The binder covers a patch of small ribosomal subunit protein bS6m where a helix lies beside strands of a sheet. Hydrophobic side chains from both meet here, with charged and polar ones around them.

Target sequence: MPRYELALILKAMQRPETAAALKRTIEALMDRGAIVRDLENLGEKALPYRMSAHNQQHNRGGYFLVDFYAPTTTVESVVEHLSRDIDVIRGNIVKHPLTQELKECEGIVPVPPEEKLYSTKKRRK

Starting nanobody (VHH): QLQLVESGGGLVQAGGSMRLSCAASRNISLSEMGWHRQAPGKQRELVAKIDLFGIEYADSVKGRFTISRDNTKNTVYLQMNSLKVEDTAVYYCAATDLITERTYWGQGTQVTVSS

Co-folded model of the target and the binder:
């Protein structure tokens, strides 16, 4: 099962609303056969530009990373689900870079460029 | 079913340090993790907790105890420094799942601080 990373930007909301939105996202992944490995809160940040989502403009957002395994068919379905969630500003899924530990190399191994698979950036609803 | 197993407890002199570990049977990145303790004749009390939004400590342990977690090992830690006799208790690991909102408890590990 391939490994992916979801980069998720949520509306700036209070903790209960943020937790609920995360719960909906994780449930959507799991319902579609994903195995979630990690969820990381990167914090609330000013957006690099004013972003539109669901007929609203946003200047700030909560940034999260979701690390998961899933069938390749899951990714498009999840992006579609996220595009309909009013609390989601952006959702991007890319293949997670393969990290290999080399026996004879003690340094940092360069990570190959990731393929961008799916984005919610262009959807309006 | 989530299982939690505490380890690292034992006997220690006052002023000493000890590190507790709590190994989870599955992924804990979606969980609020916490340490609670129960001294003889007292009610169980929160010591420290950690979730996606931050860390909280009981006032009695601030500056002395540090909670941390390693999601790759499904393990949460409690580093206890400057231990006092009043820290003597059974320490329990707890996990509350974000999705189901269920709370799971470990069996506890005894920490005894001697003067």
């Amino acid at each position: 099962m391939p490994r992916y990373e979801l980069a998720l930007i949520l509306k700036a909301m209070q903790r209960p609303e943020t937790a609920a939105a995360l719960k909906r996202t994780i449930e959507a992944l799991m319902d579609r056969g994903a195995i979630v490995r990690d969820l990381e809160n990167l914090g609330e940040k000013a957006l690099p530009y004013r972003m539109s989502a669901h007929n609203q403009q946003h200047n700030r957002g909560g940034y999260f990373l979701v690390d998961f395994y899933a069938p390749t068919t899951t990714v498009e379905s999840v992006v579609e689900h996220l595009s309909r969630d009013i609390d989601v500003i952006r959702g991007n899924i890319v293949k997670h870079p393969l990290t290999q530990e080399l026996k004879e190399c003690e340094g940092i191994v360069p990570v190959p460029p990731e393929e961008k698979l799916y984005s919610t950036k262009k959807r309006r609803k | 079913q989530l299982q939690l197993v505490e380890s690292g407890g034992g006997l220690v002199q006052a002023g000493g340090s000890m590190r507790l570990s709590c190994a989870a049977s599955r992924n804990i990145s979606l969980s609020e993790m916490g340490w609670h303790r129960q001294a003889p004749g007292k009610q169980r009390e929160l010591v420290a907790k950690i979730d996606l939004f931050g860390i909280e400590y009981a006032d009695s342990v601030k500056g002395r105890f540090t909670i941390s977690r390693d999601n790759t090992k499904n393990t949460v830690y409690l580093q206890m420094n400057s231990l006092k006799v009043e820290d003597t208790a059974v320490y329990y690991c707890a996990a509350t799942d974000l999705i189901t909102e269920r709370t799971y408890w470990g069996q506890g590990t005894q920490v005894t601080v001697s003067s």

All structures and binding effects described here are predicted by computer, and none is measured in a laboratory. Numbering is sequential along each chain, not an antibody scheme.

The target's helix supplies R15, T18, A19, A20, L22, K23 and I26, and its strands supply V36 through N41, plus F64. Initially, the binder's N27, S29 and L30 (CDR1) and L52 (CDR2) meet the strands, while its F53 (CDR2) and I99 (CDR3) meet the helix. Each candidate is compared with the baseline, the best design so far.

## Candidate 1: S29F+T96E

Binder S29 touches only target D38, and T96 in CDR3 has no steady contact. What does S29F+T96E do to binding?

Predicted binding is greatly enhanced, and this becomes the baseline. F29 lies across target I26, V36, R37, D38 and L39. The binder shifts, its L30 moving from target V36 and L39 to L22 and K23, and its framework N71 reaching target D38. The ring probably helps by bridging helix and strand, although neither substitution is tested alone.

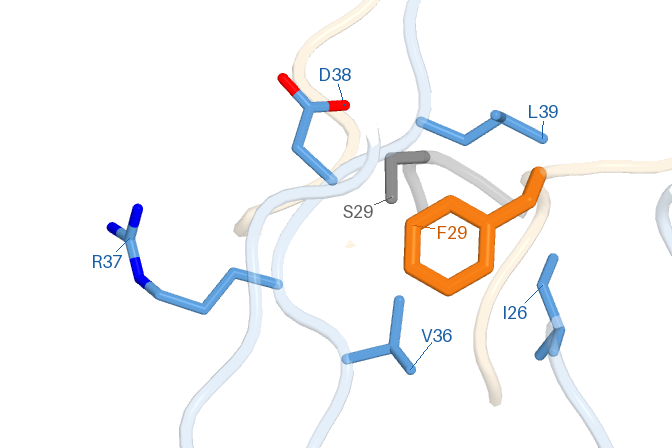
S29F beside target I26 and V36 through L39, with the old side chain gray, the new one orange and target residues blue. Only one of the repeated predictions is pictured each time, with dashes for its possible hydrogen bonds; the discussion ignores those that don't recur across predictions.

## Candidate 2: F29W

Binder F29 spans target I26 and V36 through L39. Would F29W strengthen, weaken or preserve binding?

It weakens it, by this estimate. W29 keeps target I26, V36 and L39 but loses R37 and D38, and binder N71 no longer rests against D38. The larger ring seems a poorer fit.

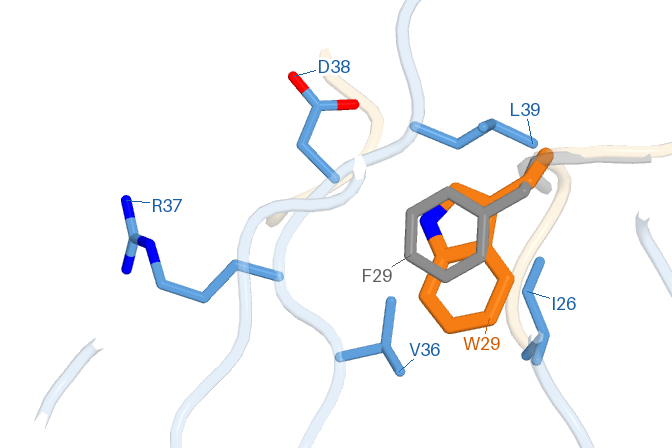
F29W with target I26 and V36 through L39.

## Candidate 3: F29R

What is the verdict on F29R, which puts a charge where the ring meets target I26 and the strand?

It is predicted to be strongly detrimental. R29 forms a salt bridge with target D38 but gives up the ring's other contacts, and binder L30 slips off target L22 and K23. Pairing charges apparently cannot replace broad hydrophobic contact here.

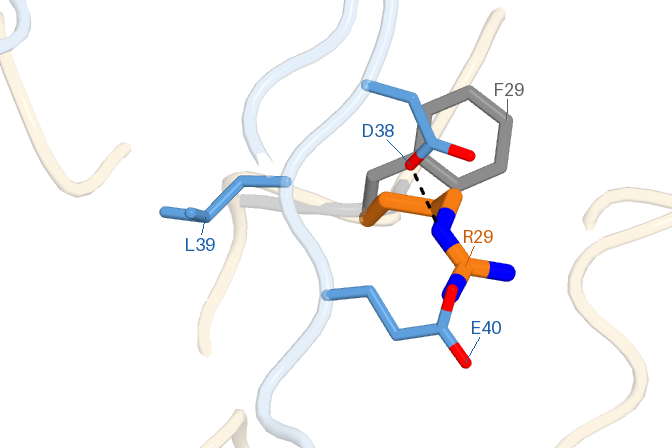
F29R with target D38, L39 and E40, the old binder overlaid on the new pose.

## Candidate 4: L30P

Binder L30 sits against target L22, K23 and I26. What is the binding consequence of L30P?

Predicted binding is greatly reduced, and no reliable bound arrangement emerges. Proline lacks leucine's reach and constrains the backbone, either of which might unsettle CDR1.

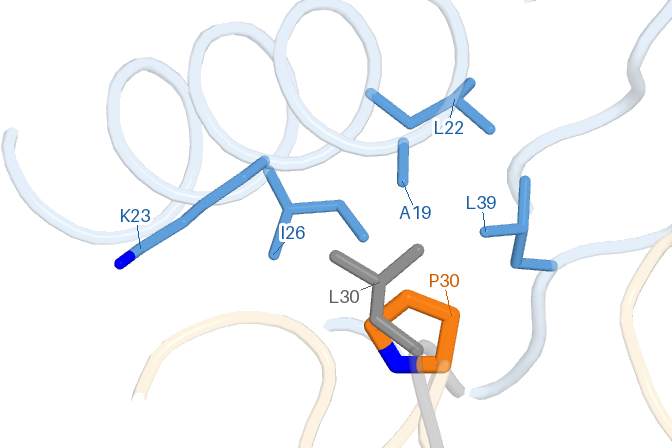
L30P overlaid on the earlier pose, with target A19, L22, K23, I26 and L39.

## Candidate 5: F53V

Binder F53 rests on target R15 and T18. What is your best estimate for F53V?

Modelled binding weakens greatly. V53 touches target R15, T18 and A19, and its backbone hydrogen-bonds to N41. The shifted binder gains salt bridges to target R15 and K23, but CDR1 loses contacts with the helix. The aromatic ring may help hold the orientation that CDR1 needs.

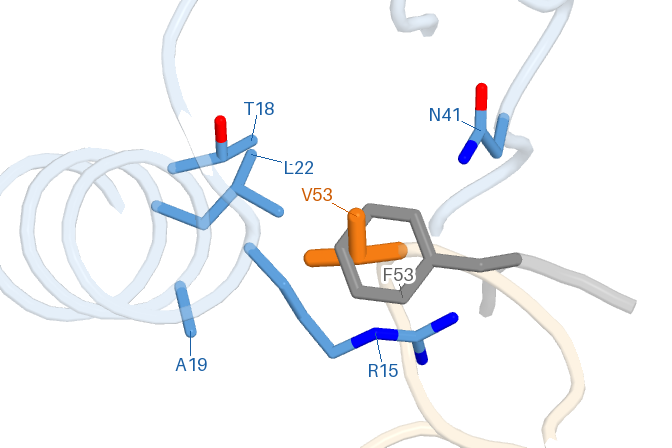
F53V with target R15, T18, A19, L22 and N41.

## Candidate 6: F29T

And the verdict on F29T, a small polar replacement for the ring covering target I26 and V36 through L39?

The prediction is strongly detrimental. T29 hydrogen-bonds to the backbone of target R37 and touches D38 and L39, but seems too short to reach I26 and V36. Binder L30 also loses target L22 and K23.

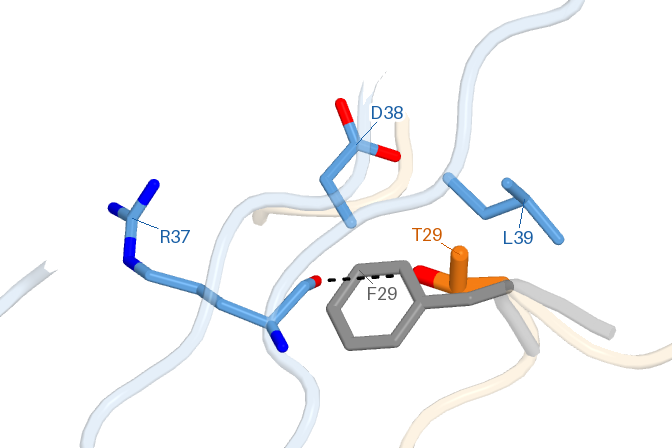
F29T with target R37, D38 and L39, the old binder overlaid on the new pose.

## Candidate 7: F29I+L30I

Binder F29 covers the strand and L30 the helix, sharing target I26. How does F29I+L30I affect binding?

Predicted binding is reduced. In a shifted pose, I29 retains target V36, D38 and L39, while I30 has no steady contact. Binder K73 gains a salt bridge to target D38. Both replacements are hydrophobic, which suggests that shape matters too.

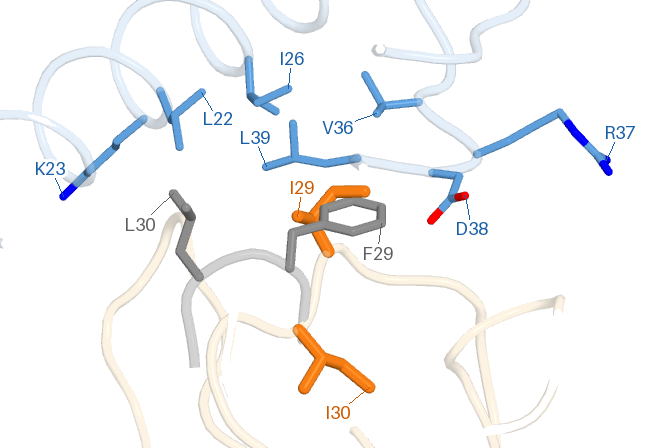
F29I+L30I with target L22, K23, I26 and V36 through L39.

## Candidate 8: L30I

Does L30I alone, reshaping the side chain on target L22, K23 and I26, strengthen, weaken or preserve binding?

It weakens it greatly, by this estimate. The binder moves, I30 again finds no steady partner, and F29 loses target I26. Branching next to the backbone may suit this spot poorly. The contacts do not clearly explain why adding F29I softens the loss.

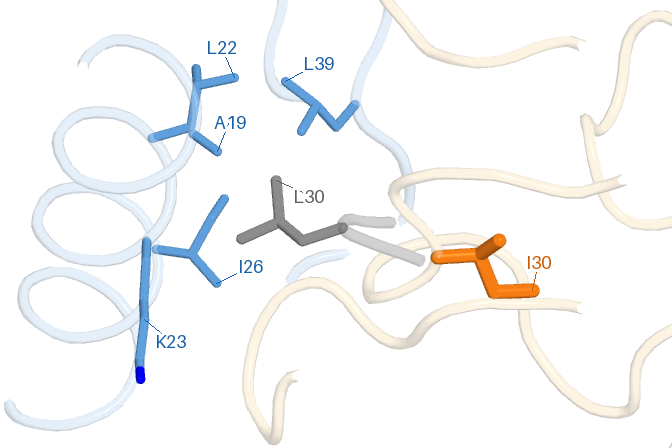
L30I with target A19, L22, K23, I26 and L39.

## Candidate 9: F29S+L98F

Binder F29 bridges helix and strand, whereas L98 in CDR3 only grazes target A19. What is the verdict on F29S+L98F?

It is computed to be detrimental. S29 contacts only target D38, with a hydrogen bond. As the pose changes, F98 settles on target A19, L22 and K23, and binder L30 returns to the strand. The new ring may partly offset the missing one, but their effects are not separated.

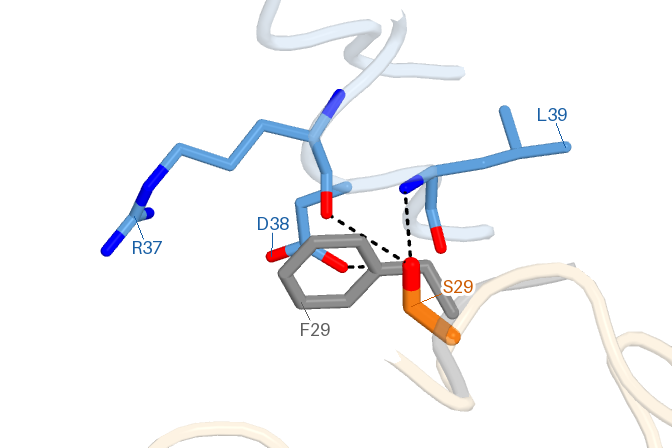
F29S with target R37, D38 and L39, the old binder overlaid on the new pose.

## Candidate 10: L52Q

Binder L52 nestles against target L39, N41 and F64, its backbone hydrogen-bonded to N41. What follows from L52Q?

Expected binding is greatly reduced. Q52 keeps that bond and adds one to the backbone of target L39, but stops packing against N41 and F64. The binder shifts and CDR1 loses helix contacts. A polar amide probably suits this largely hydrophobic site poorly.

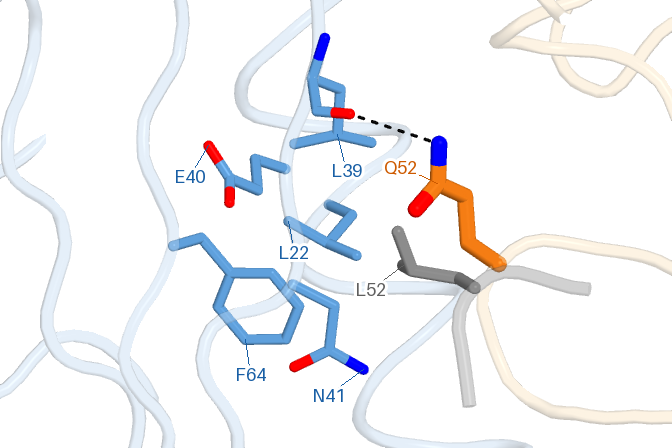
L52Q with target L22, L39, E40, N41 and F64.

## Candidate 11: F29R+L30E

Binder F29 and L30 cover a patch including target L22, I26, V36 and L39. What would you estimate for F29R+L30E?

Computed binding weakens greatly, and the binder cannot be placed with confidence. Burying charges against this nonpolar surface is probably costly.

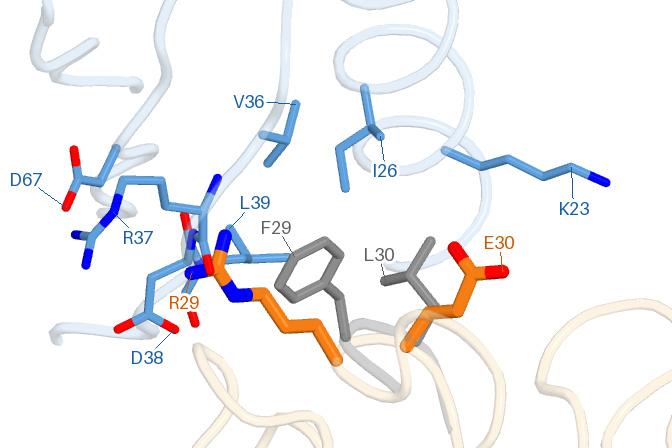
F29R+L30E overlaid on the earlier pose, with target K23, I26, V36 through L39, and D67.

## Candidate 12: F29V+L30N

What verdict does F29V+L30N earn, replacing the same pair on the target's strand and helix?

It is strongly detrimental in the prediction, with no dependable pose to inspect. Valine offers less surface and asparagine is polar, so the hydrophobic patch is presumably less well covered.

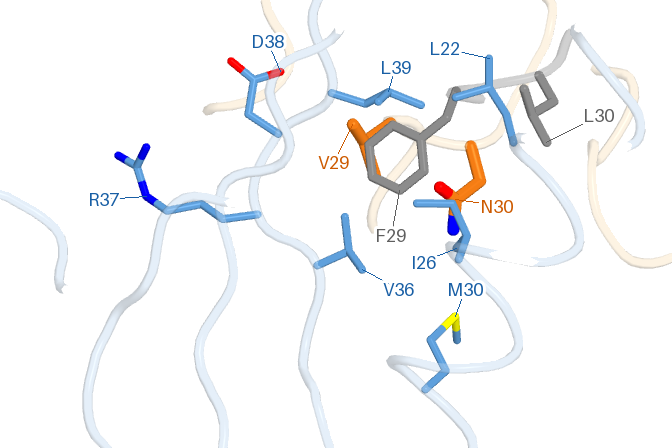
F29V+L30N with target L22, I26, M30 and V36 through L39.

## Candidate 13: L52Y

Binder L52 touches target L39, N41 and F64. What does the larger, aromatic side chain of L52Y do?

Predicted binding falls sharply. Y52 reaches target L22 and keeps L39 and the backbone bond to N41, but loses F64. CDR1 again loses helix contacts, suggesting that the ring fits only by displacing the binder.

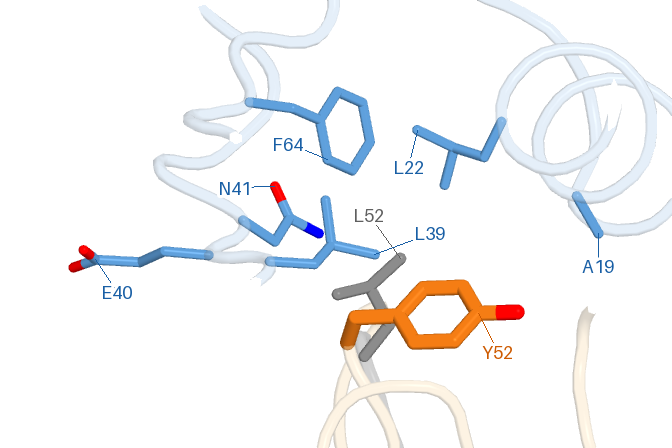
L52Y with target A19, L22, L39, E40, N41 and F64.

## Candidate 14: S31Y

Binder S31 in CDR1 has no steady target contact. Will S31Y strengthen, weaken or preserve binding?

It strengthens it, by this estimate, and joins S29F+T96E in the baseline. Y31 has no steady contact either, so the contacts do not explain the gain.

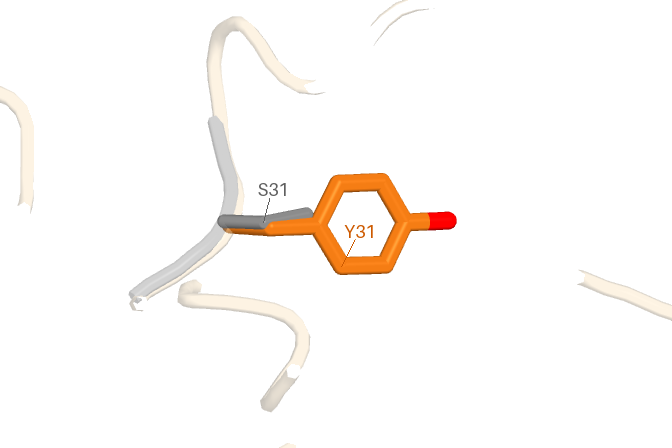
S31Y, with no target residue near enough to draw.

## Candidate 15: L30W+F53V

Binder L30 touches target L22, K23 and I26, and binder F53 touches target R15 and T18. Your verdict on L30W+F53V?

It is predicted to be strongly detrimental, leaving no trustworthy pose. F53V already fares badly alone, so tryptophan's share is unclear, though its bulk could crowd the helix.

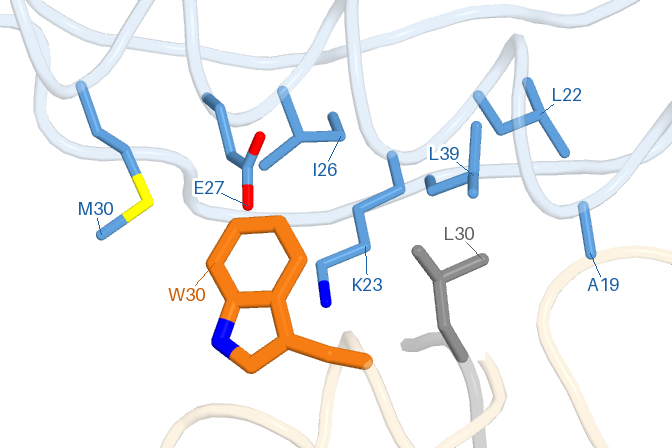
L30W with target A19, L22, K23, I26, E27, M30 and L39.

## Candidate 16: E101D

Binder E101 in CDR3 makes no lasting target contact. What is the consequence of E101D, which shortens it but keeps its charge?

Predicted binding is reduced. D101 also lacks a steady partner on the target, so the interface offers no direct explanation.

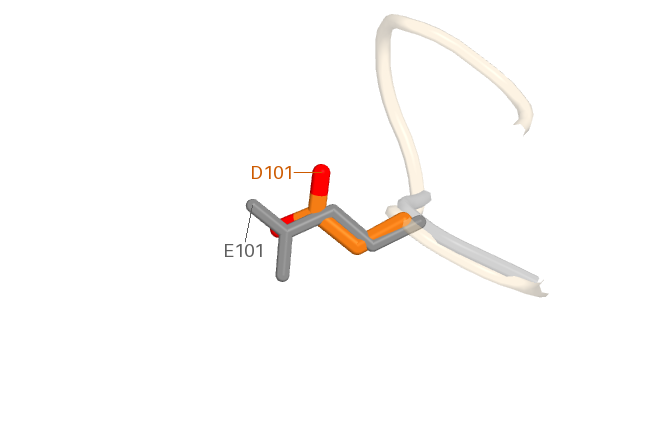
E101D, with no target residue close enough to show.

## Candidate 17: L30S+F53Y

Binder L30 meets the target helix at L22, K23 and I26, and binder F53 meets it at R15 and T18. What is your estimate for L30S+F53Y?

Modelled binding weakens greatly, and the binder's placement becomes uncertain. Losing leucine's hydrophobic surface is a plausible cause, but F53Y is not tested separately.

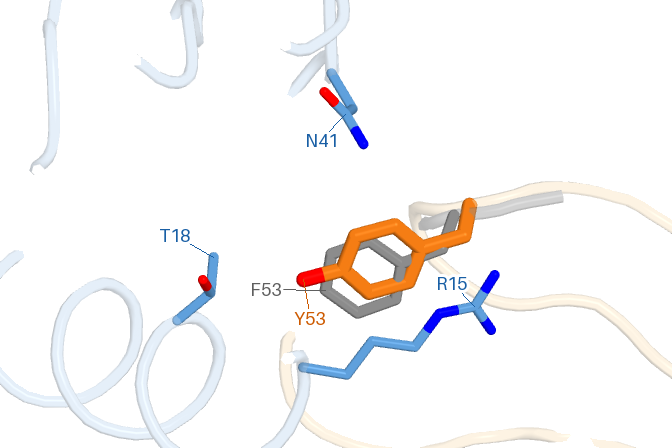
F53Y with target R15, T18 and N41.

## Candidate 18: I99V

Binder I99 in CDR3 lies against target A19, A20 and K23. What is the verdict on I99V?

It is predicted to be beneficial and enters the baseline. V99 keeps target A19 and K23 while releasing A20. The shorter side chain may sit more comfortably on the helix, though no new contact accounts for the gain.

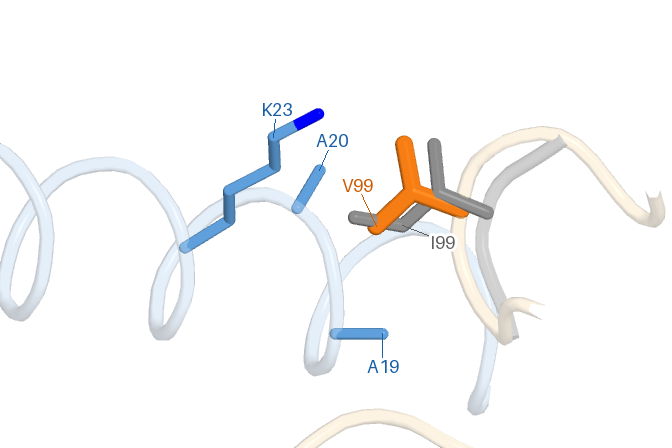
I99V with target A19, A20 and K23.

## What this target wants

The best design overall carries S29F+S31Y+T96E+I99V. It is predicted to bind far better than the start, with a confidently modelled interface.

Final sequence: QLQLVESGGGLVQAGGSMRLSCAASRNIFLYEMGWHRQAPGKQRELVAKIDLFGIEYADSVKGRFTISRDNTKNTVYLQMNSLKVEDTAVYYCAAEDLVTERTYWGQGTQVTVSS

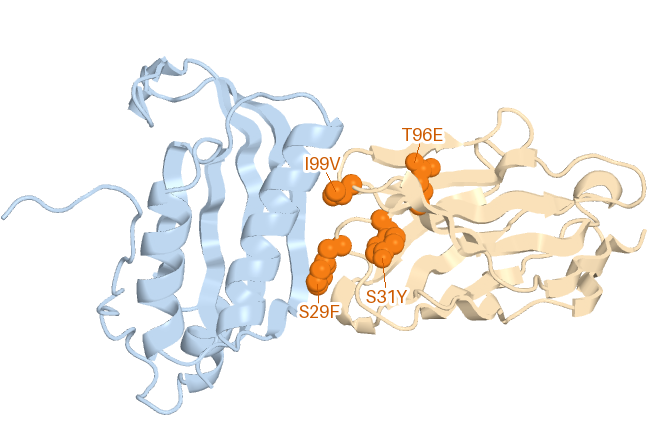
The whole final complex, with the target pale blue, the binder pale orange and the substituted side chains as orange spheres.

The predictions favor hydrophobic side chains of particular shapes where helix meets strand. Binder position 29 does best with phenylalanine, spanning target I26 and V36 through L39. Leucine is favored at binder position 30, against target L22, K23 and I26, and at binder position 52, against target L39, N41 and F64.

Along the helix, the predictions prefer phenylalanine to valine at binder position 53, and valine to isoleucine at 99. Framework N71 adds hydrogen bonds to target D38 and L39, and framework T72 touches target R37. Binder Y31 and E101 are favored despite lacking steady contacts.

The predictions argue against small, polar or charged residues at binder position 29, extra bulk at 29 or 52, a polar side chain at 52, and even a conservative change at 30. New salt bridges and hydrogen bonds do not rescue candidates whose CDR1 loses its contacts with the target helix.